# Fitting a helical minibinder to the strands of a DUF3455 protein

A surface made of β-strands poses an awkward chemical problem when nonpolar side chains sit among threonines, charged residues and exposed backbone. A binder has to shield the greasy parts from water while leaving the polar groups with partners. This was the task for a 73-residue minibinder aimed at a DUF3455 domain-containing protein from Gluconacetobacter. All structures and outcomes here were computed with a model, and none was measured.

Target sequence: MLSMTGIIIAITSMAGVSATFGQEADHASGKPLLEVRAVGAQIYQCKETDSDGLKWMLREPIATLVDGGRTIGTHSRGPTWKIEDGSSVEGRVLSASTGHSTGNIPESHLAITRNNGRGRLAKATMIERINTNGGMPPSSCSVAGALLAVPYTATYIFRQ

Starting binder: LENMGLTKEEARQVGPDLVRQYVAKLQERARKAGKGPGAKPSPEEVRRLMRELGFPPAFIRDLSLYLDEVLAE

Here is the predicted structure of the unmutated complex.
Amino acid sequence: MLSMTGIIIAITSMAGVSATFGQEADHASGKPLLEVRAVGAQIYQCKETDSDGLKWMLREPIATLVDGGRTIGTHSRGPTWKIEDGSSVEGRVLSASTGHSTGNIPESHLAITRNNGRGRLAKATMIERINTNGGMPPSSCSVAGALLAVPYTATYIFRQ
Amino acid sequence: LENMGLTKEEARQVGPDLVRQYVAKLQERARKAGKGPGAKPSPEEVRRLMRELGFPPAFIRDLSLYLDEVLAE
């Protein structure tokens, strides 16, 4: 019977190494304050660009933030995240992954540029966007000013 | 919503809240135009906003399941 003993040993080694490596690669040194799922859409507008002609340019998200199956907030233009305890943050993209080849927007890290209100987001300094699904527009557009809403989901982690 | 990886129960929780966001956007547009608060938008006005924003027809159909519930609030 079986190579099962060898598989168990390999699994133990793989789990230890993989978990540590992946966590260190998250670029996150801060304590997680809140993790939510966003469900909604990325709204694009067709705009003339300097070098590539008309392209879908991101205008704004419209998304609901969900924790444990319960809506706790919204994600909107800014980009802004606002939750029910009255706290909110605005962010700016620092880095984004290049592995989004299936219609998914990139995973990314954002710096928080403004904190408002008291509550769970008051001390957040960084946001990670992970587990992205959907949200990518087609490669080009033909009618300047046209709008396109592309449905998406993602996980946002807020860190101190 | 289910084709975005949500369970049926998650969709029932999230769908109404997405519709509330679109209703709020319509009300904000009316306020910025200097109109006082009027009647709630009709289901057709909300669907028109979603088409104007460029949503796929299937997504509009899925969210339409929640329009009567939200607009009765």

In the starting model, the binder's first helix lay across target V39, I62, T64 and T71. Binder M4, in the loop before that helix, met target P151, Y152 and T153, while the end of helix 2 and the following loop met target A41, I43, A149 and P151. Each mutant was made from the best design so far and compared with it.

## The nonpolar contacts

The first mutant, M4F/K25V, underperformed badly in silico. Binder M4 had rested against target P151, Y152 and T153. On helix 1, K25 had formed a salt bridge with target E60 and leaned on I62, though it also sat near the like charge of target R59. Valine cannot form that bridge, and phenylalanine is stiffer than methionine. The model could not place the mutant reliably, and this pair alone could not show which mutation was responsible.

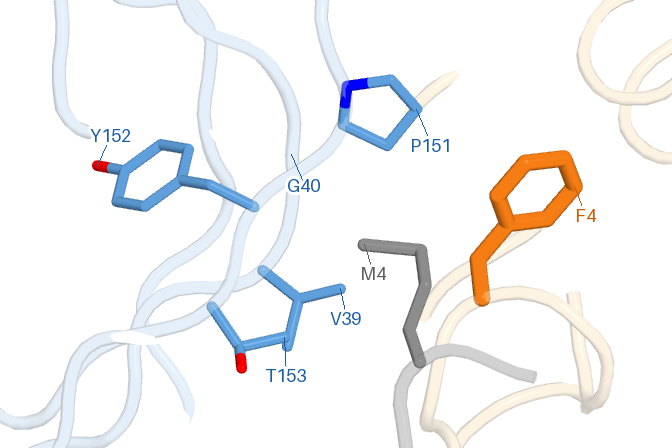
M4F beside target V39, G40, P151, Y152 and T153, with the old side chain in gray, the new one in orange and target residues in blue. Only one of the repeated predictions is pictured each time, with dashes for its possible hydrogen bonds; the text counts only contacts that most of the models share.

F55W made the binder much less likely to bind, by the model. F55, in the loop after helix 2, had covered target A41, I43 and A149. With tryptophan there, no dependable complex emerged, which suggests that the larger ring system did not suit this patch.

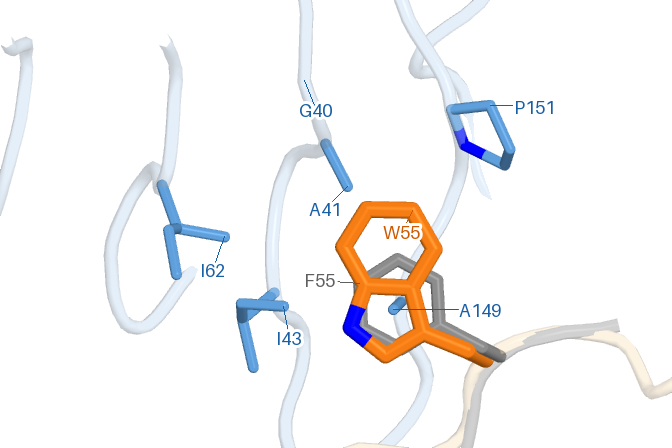
F55W among target G40, A41, I43, I62, A149 and P151.

With M4L/E52L, the modelled interface was essentially unchanged. Leucine kept methionine's contacts with target P151, Y152 and T153 and added a backbone hydrogen bond to target R37, so a similarly sized aliphatic residue appeared to fit. Position 52, on helix 2, only grazed target L147 as either residue, and binder F55 lost touch with target I43. The starting design stayed in place.

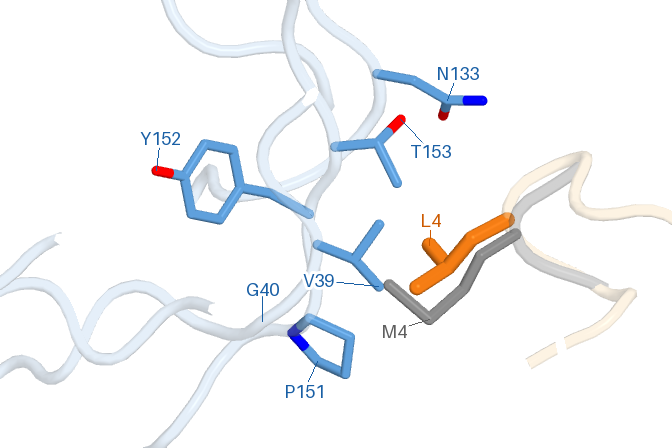
M4L with target V39, G40, N133, P151, Y152 and T153.

Y22K fell far behind the starting design in silico. The tyrosine, on helix 1, had lain against target I62, and the lysine mutant had no trustworthy bound arrangement. A plausible reason is that a charged group is costly to shelter beside a nonpolar side chain.

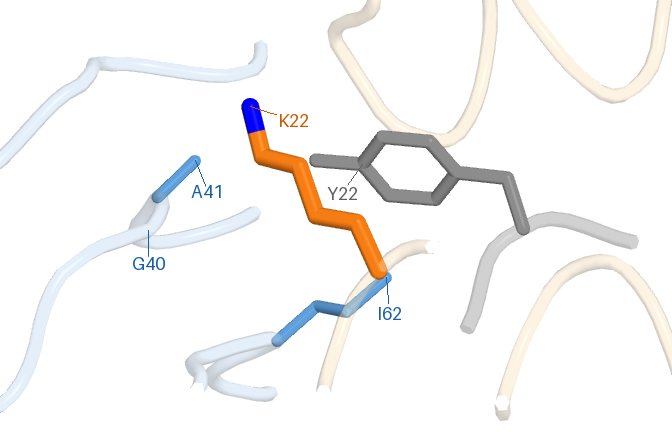
Y22K laid onto the earlier design's pose, near target G40, A41 and I62.

M4F on its own caused the modelled interface to deteriorate sharply. Methionine's fit against target P151, Y152 and T153 gave way to an uncertain placement of the binder, perhaps because a rigid ring cannot follow that surface as an aliphatic chain can. M4F was thus enough to produce a loss like the first mutant's, leaving the effect of K25V unknown.

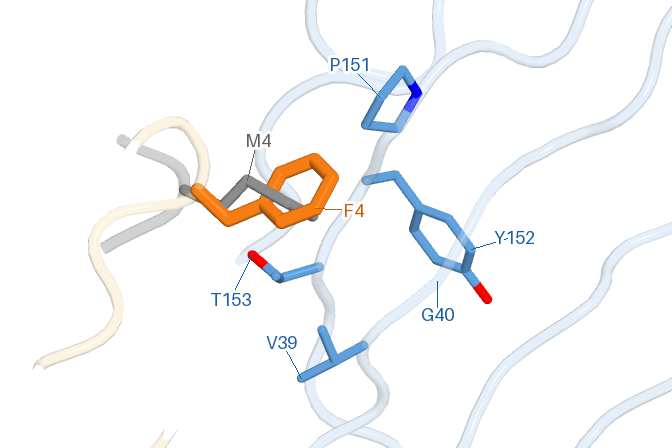
M4F alongside target V39, G40, P151, Y152 and T153.

## The rim and the outer surface

The binder mutation A39K outperformed the starting design in silico and became the best design so far. Neither residue at this loop position made lasting contact with the target. The only new interaction put binder R29 near target R59, a pairing of like charges, so the contacts do not explain the gain.

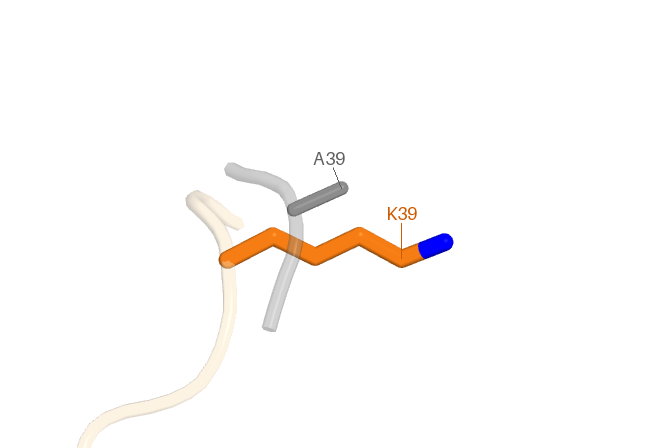
Binder A39K, with no target residue close enough to be drawn.

Adding E52L to that design made it less likely to bind, by the model. Leucine, like glutamate, merely brushed target L147, so it gained little nonpolar burial in exchange for the charge. Binder L18 picked up target G40, and binder K25 was no longer near target R59, but neither shift clearly accounts for the decline. The mutation had been part of a neutral pair earlier, so its effect may depend on context.

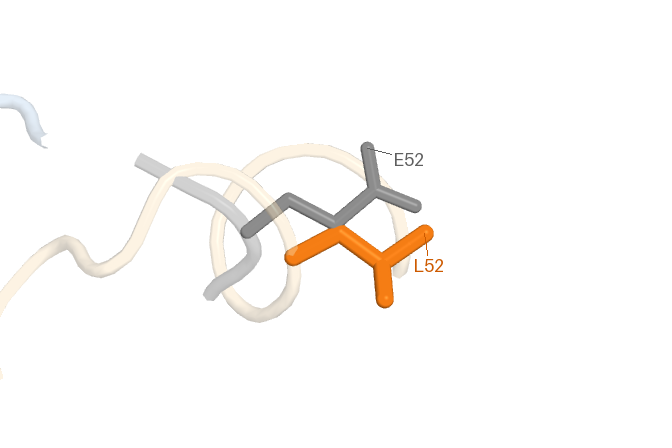
E52L with the old binder laid onto the new pose and no target residue near enough to be drawn.

G54W/P56V brought a steep deterioration of the modelled interface. In the loop after helix 2, G54 had made a backbone hydrogen bond with target A149, and P56 had sat against target P151. The mutant could not be positioned with any certainty. Glycine and proline both shape loops, so replacing them may have disturbed the backbone pairing, although their separate effects were not resolved.

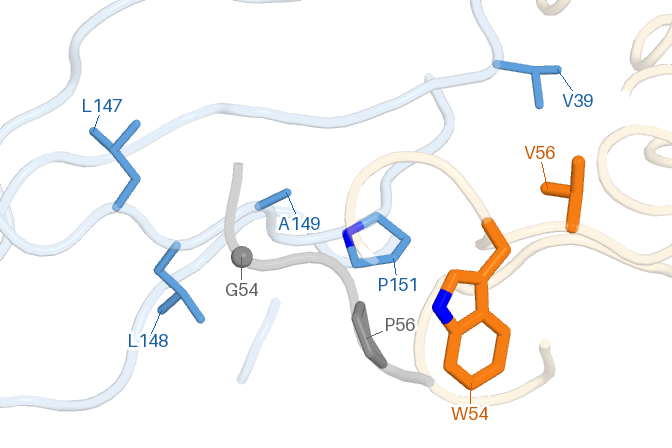
G54W/P56V laid onto the earlier design's pose, with target V39, L147, L148, A149 and P151.

For P16K/R48K, the modelled interface improved, and both mutations were carried forward with A39K. Neither position 16 on helix 1 nor position 48 on helix 2 engaged the target consistently, before or after. The changes appeared elsewhere: binder M4 gained target V39 and a backbone hydrogen bond to R37, and binder E10 reached target G69. Meanwhile binder D17 left target T71, and binder L18 left target V39. Removing a proline can alter how a helix sits, but neither mutation can be credited alone.

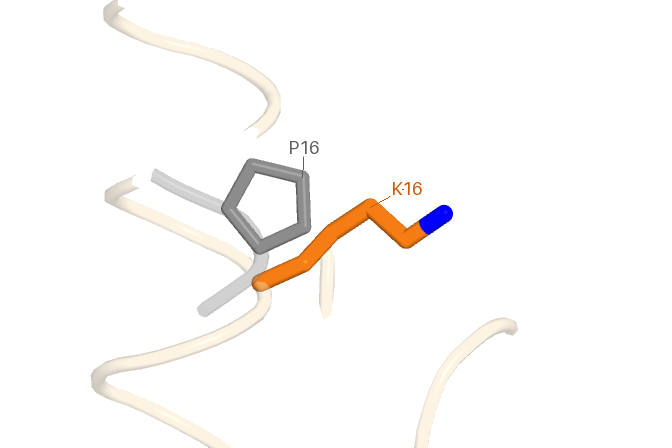
P16K, with no target residue close enough to be drawn.

## Along the target's strands

L53I/F55Y underperformed the best design so far in silico. At the end of helix 2, isoleucine kept leucine's backbone hydrogen bond with target A149, added one with L148, and touched target I43 and A149. Tyrosine retained F55's contacts with target A41 and A149 but lost I43. Its hydroxyl may be unwelcome on this nonpolar patch, though either mutation could have caused the decline. The extra contacts did not translate into a better prediction.

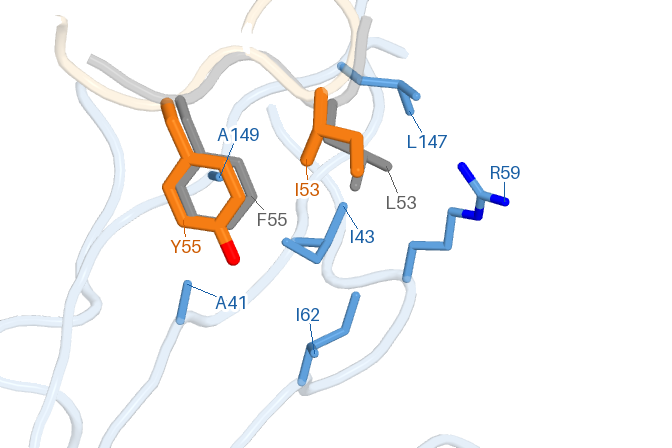
L53I/F55Y with target A41, I43, R59, I62, L147 and A149.

By the model, M4A/E52Q was far less likely to bind. Binder M4 had spanned target V39, P151, Y152 and T153 and hydrogen-bonded to R37 through its backbone, whereas alanine only skimmed V39. Glutamine at position 52 stayed at the fringe of target L147. Helix 1 also shifted, with D17 trading target T64 for T71 and V14 reaching target V66. Lost coverage at position 4 is the likeliest explanation, although M4A was not tested alone.

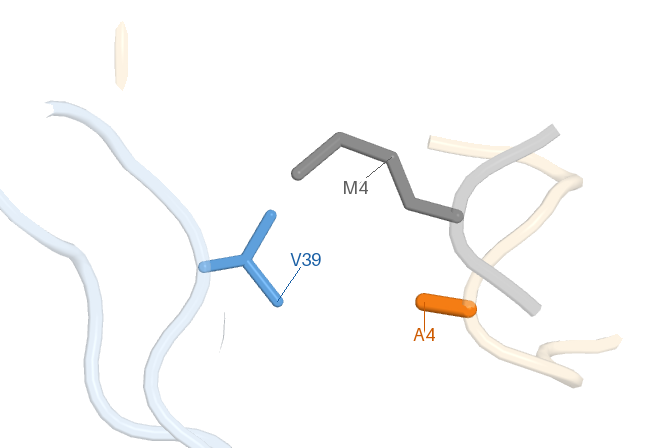
M4A near target V39, with the old binder laid onto the new pose.

D17Y underperformed by a wide margin in silico. The aspartate on helix 1 had nestled against target T64 and hydrogen-bonded to it, and the tyrosine mutant yielded no credible complex. A short carboxylate is a natural partner for a threonine hydroxyl, and a large ring probably could not take its place.

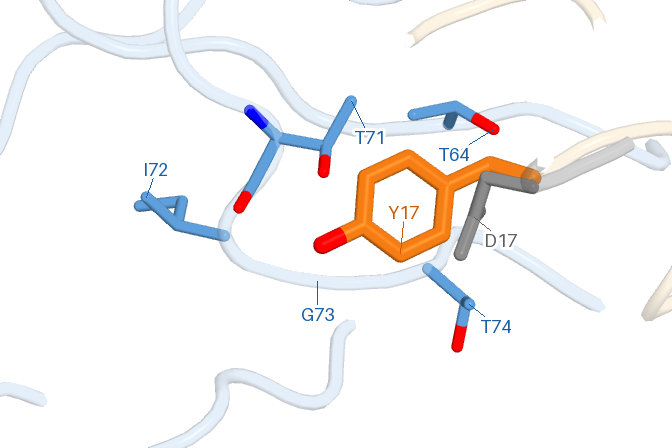
D17Y laid onto the earlier design's pose, by target T64, T71, I72, G73 and T74.

## Helix 1 and the loop after helix 2

With Y22L, the modelled interface improved greatly, and this mutant became the best design so far. Leucine made only glancing contact with target I62, less than tyrosine had, but binder L18 now settled against I62. Binder L53 gained a backbone hydrogen bond with target L148 and binder F59 reached target G40, while F55 lost target A41. The smaller residue may have let its neighbors seat more closely. Taken with Y22K, this suggests that the position benefits from being compact and nonpolar.

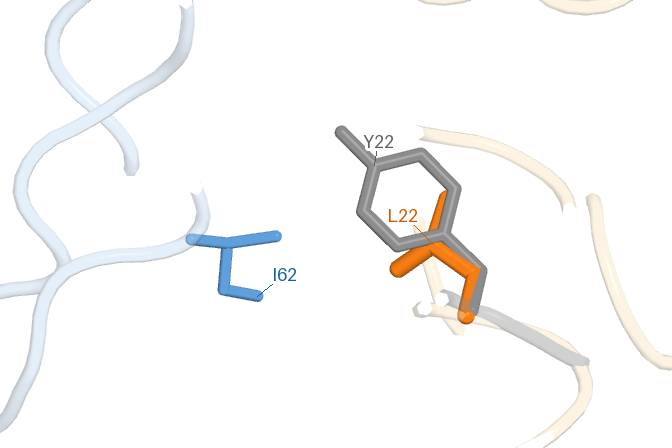
Y22L next to target I62.

G54A left the binder about as likely to bind as before, by the model. Glycine's backbone hydrogen bond with target A149 gave way to an alanine contact with target L148. Binder L53 lost its own backbone bond to L148, and F55 regained target A41. These trades apparently balanced out, and glycine was kept.

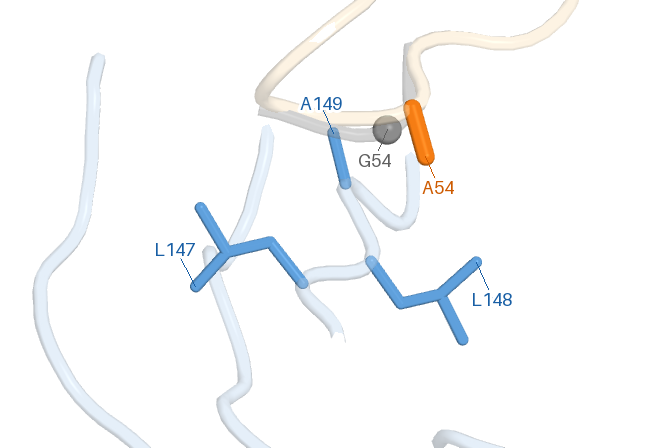
G54A beside target L147, L148 and A149.

V14F/F55Y made the modelled interface deteriorate severely. On helix 1, V14 had fitted against target V39 and T64, while F55 had covered target I43 and A149. The model found no convincing placement once both were enlarged. Crowding is a reasonable guess and agrees with the other mutants at position 55, but the blame cannot be divided between the two mutations.

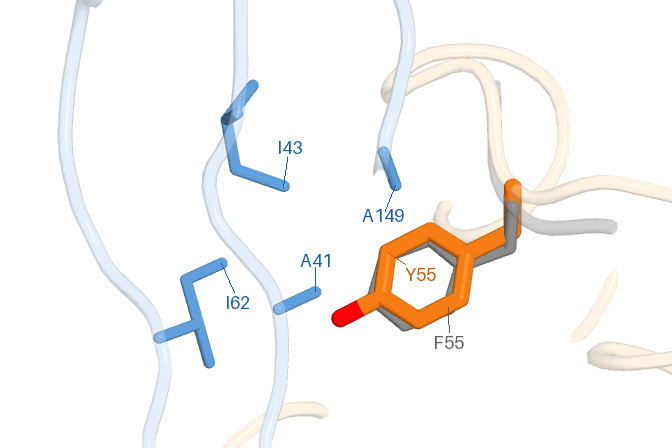
F55Y with target A41, I43, I62 and A149.

E10M/D17P, both on helix 1, underperformed in silico. Methionine touched target G69 just as glutamate had. Proline lay against target T64 and T71 but lacked aspartate's hydrogen bond to T64. Binder M4 lost target T153 and V14 lost T64, although F55 regained target A41. The missing hydrogen bond and proline's tendency to bend helices could both matter, but a contribution from E10M cannot be excluded.

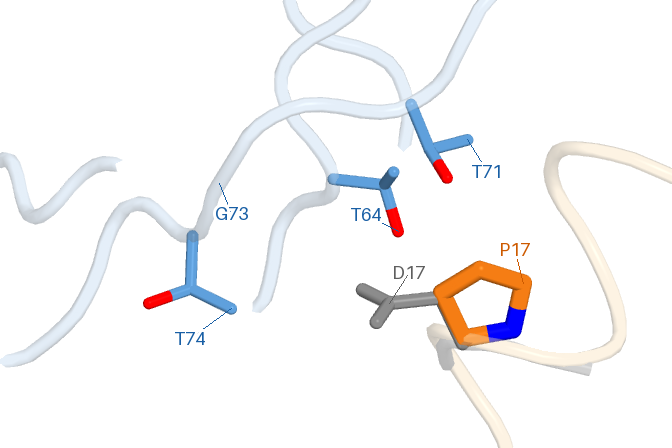
D17P near target T64, T71, G73 and T74.

## What this target wants from a binder

The best design overall was P16K/Y22L/A39K/R48K. It far outperformed the starting binder in silico, and the model was confident of its interface.

Final binder: LENMGLTKEEARQVGKDLVRQLVAKLQERARKAGKGPGKKPSPEEVRKLMRELGFPPAFIRDLSLYLDEVLAE

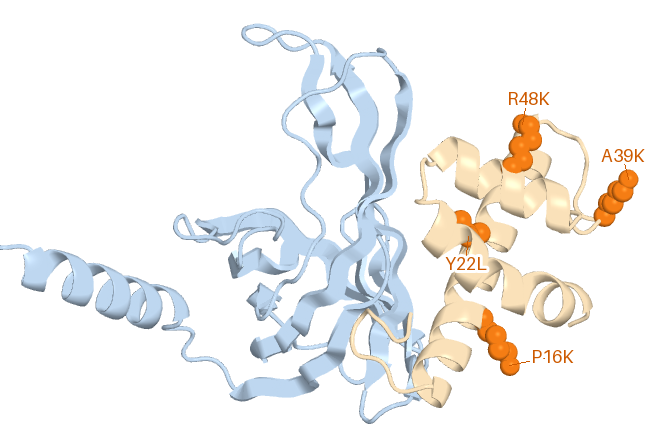
The whole final complex, with the target in pale blue, the binder in pale orange and side chains that differ from the start as orange spheres.

The predictions favor nonpolar side chains of well-matched size. Binder position 4 suits methionine, or possibly leucine, over target P151, Y152 and T153. Binder L6 and V14 cover target V39, and L18 covers target G40, I62 and A63, apparently helped by a compact leucine at position 22. Phenylalanine was the preferred residue among those tried at position 55, against target I43 and A149, while binder P56 and F59 meet target P151.

Polar groups complete the modelled interface. Binder D17 and Q21 hydrogen-bond to target T64, Q21 also bonds to the backbone of target A63, and binder K25 pairs with target E60. The backbone of binder L53 and G54 pairs with the target strand at L148 and A149, although alanine was tolerated at position 54. The lysines at binder positions 16, 39 and 48 came with predicted gains despite making no lasting target contact.

The predictions argue against phenylalanine at binder position 4, tyrosine at 17, lysine at 22 and tryptophan at 55, and more mildly against leucine at 52. Paired mutations also counsel caution about shrinking position 4, enlarging position 14, putting proline at 17 or tyrosine at 55, and replacing G54 and P56 together.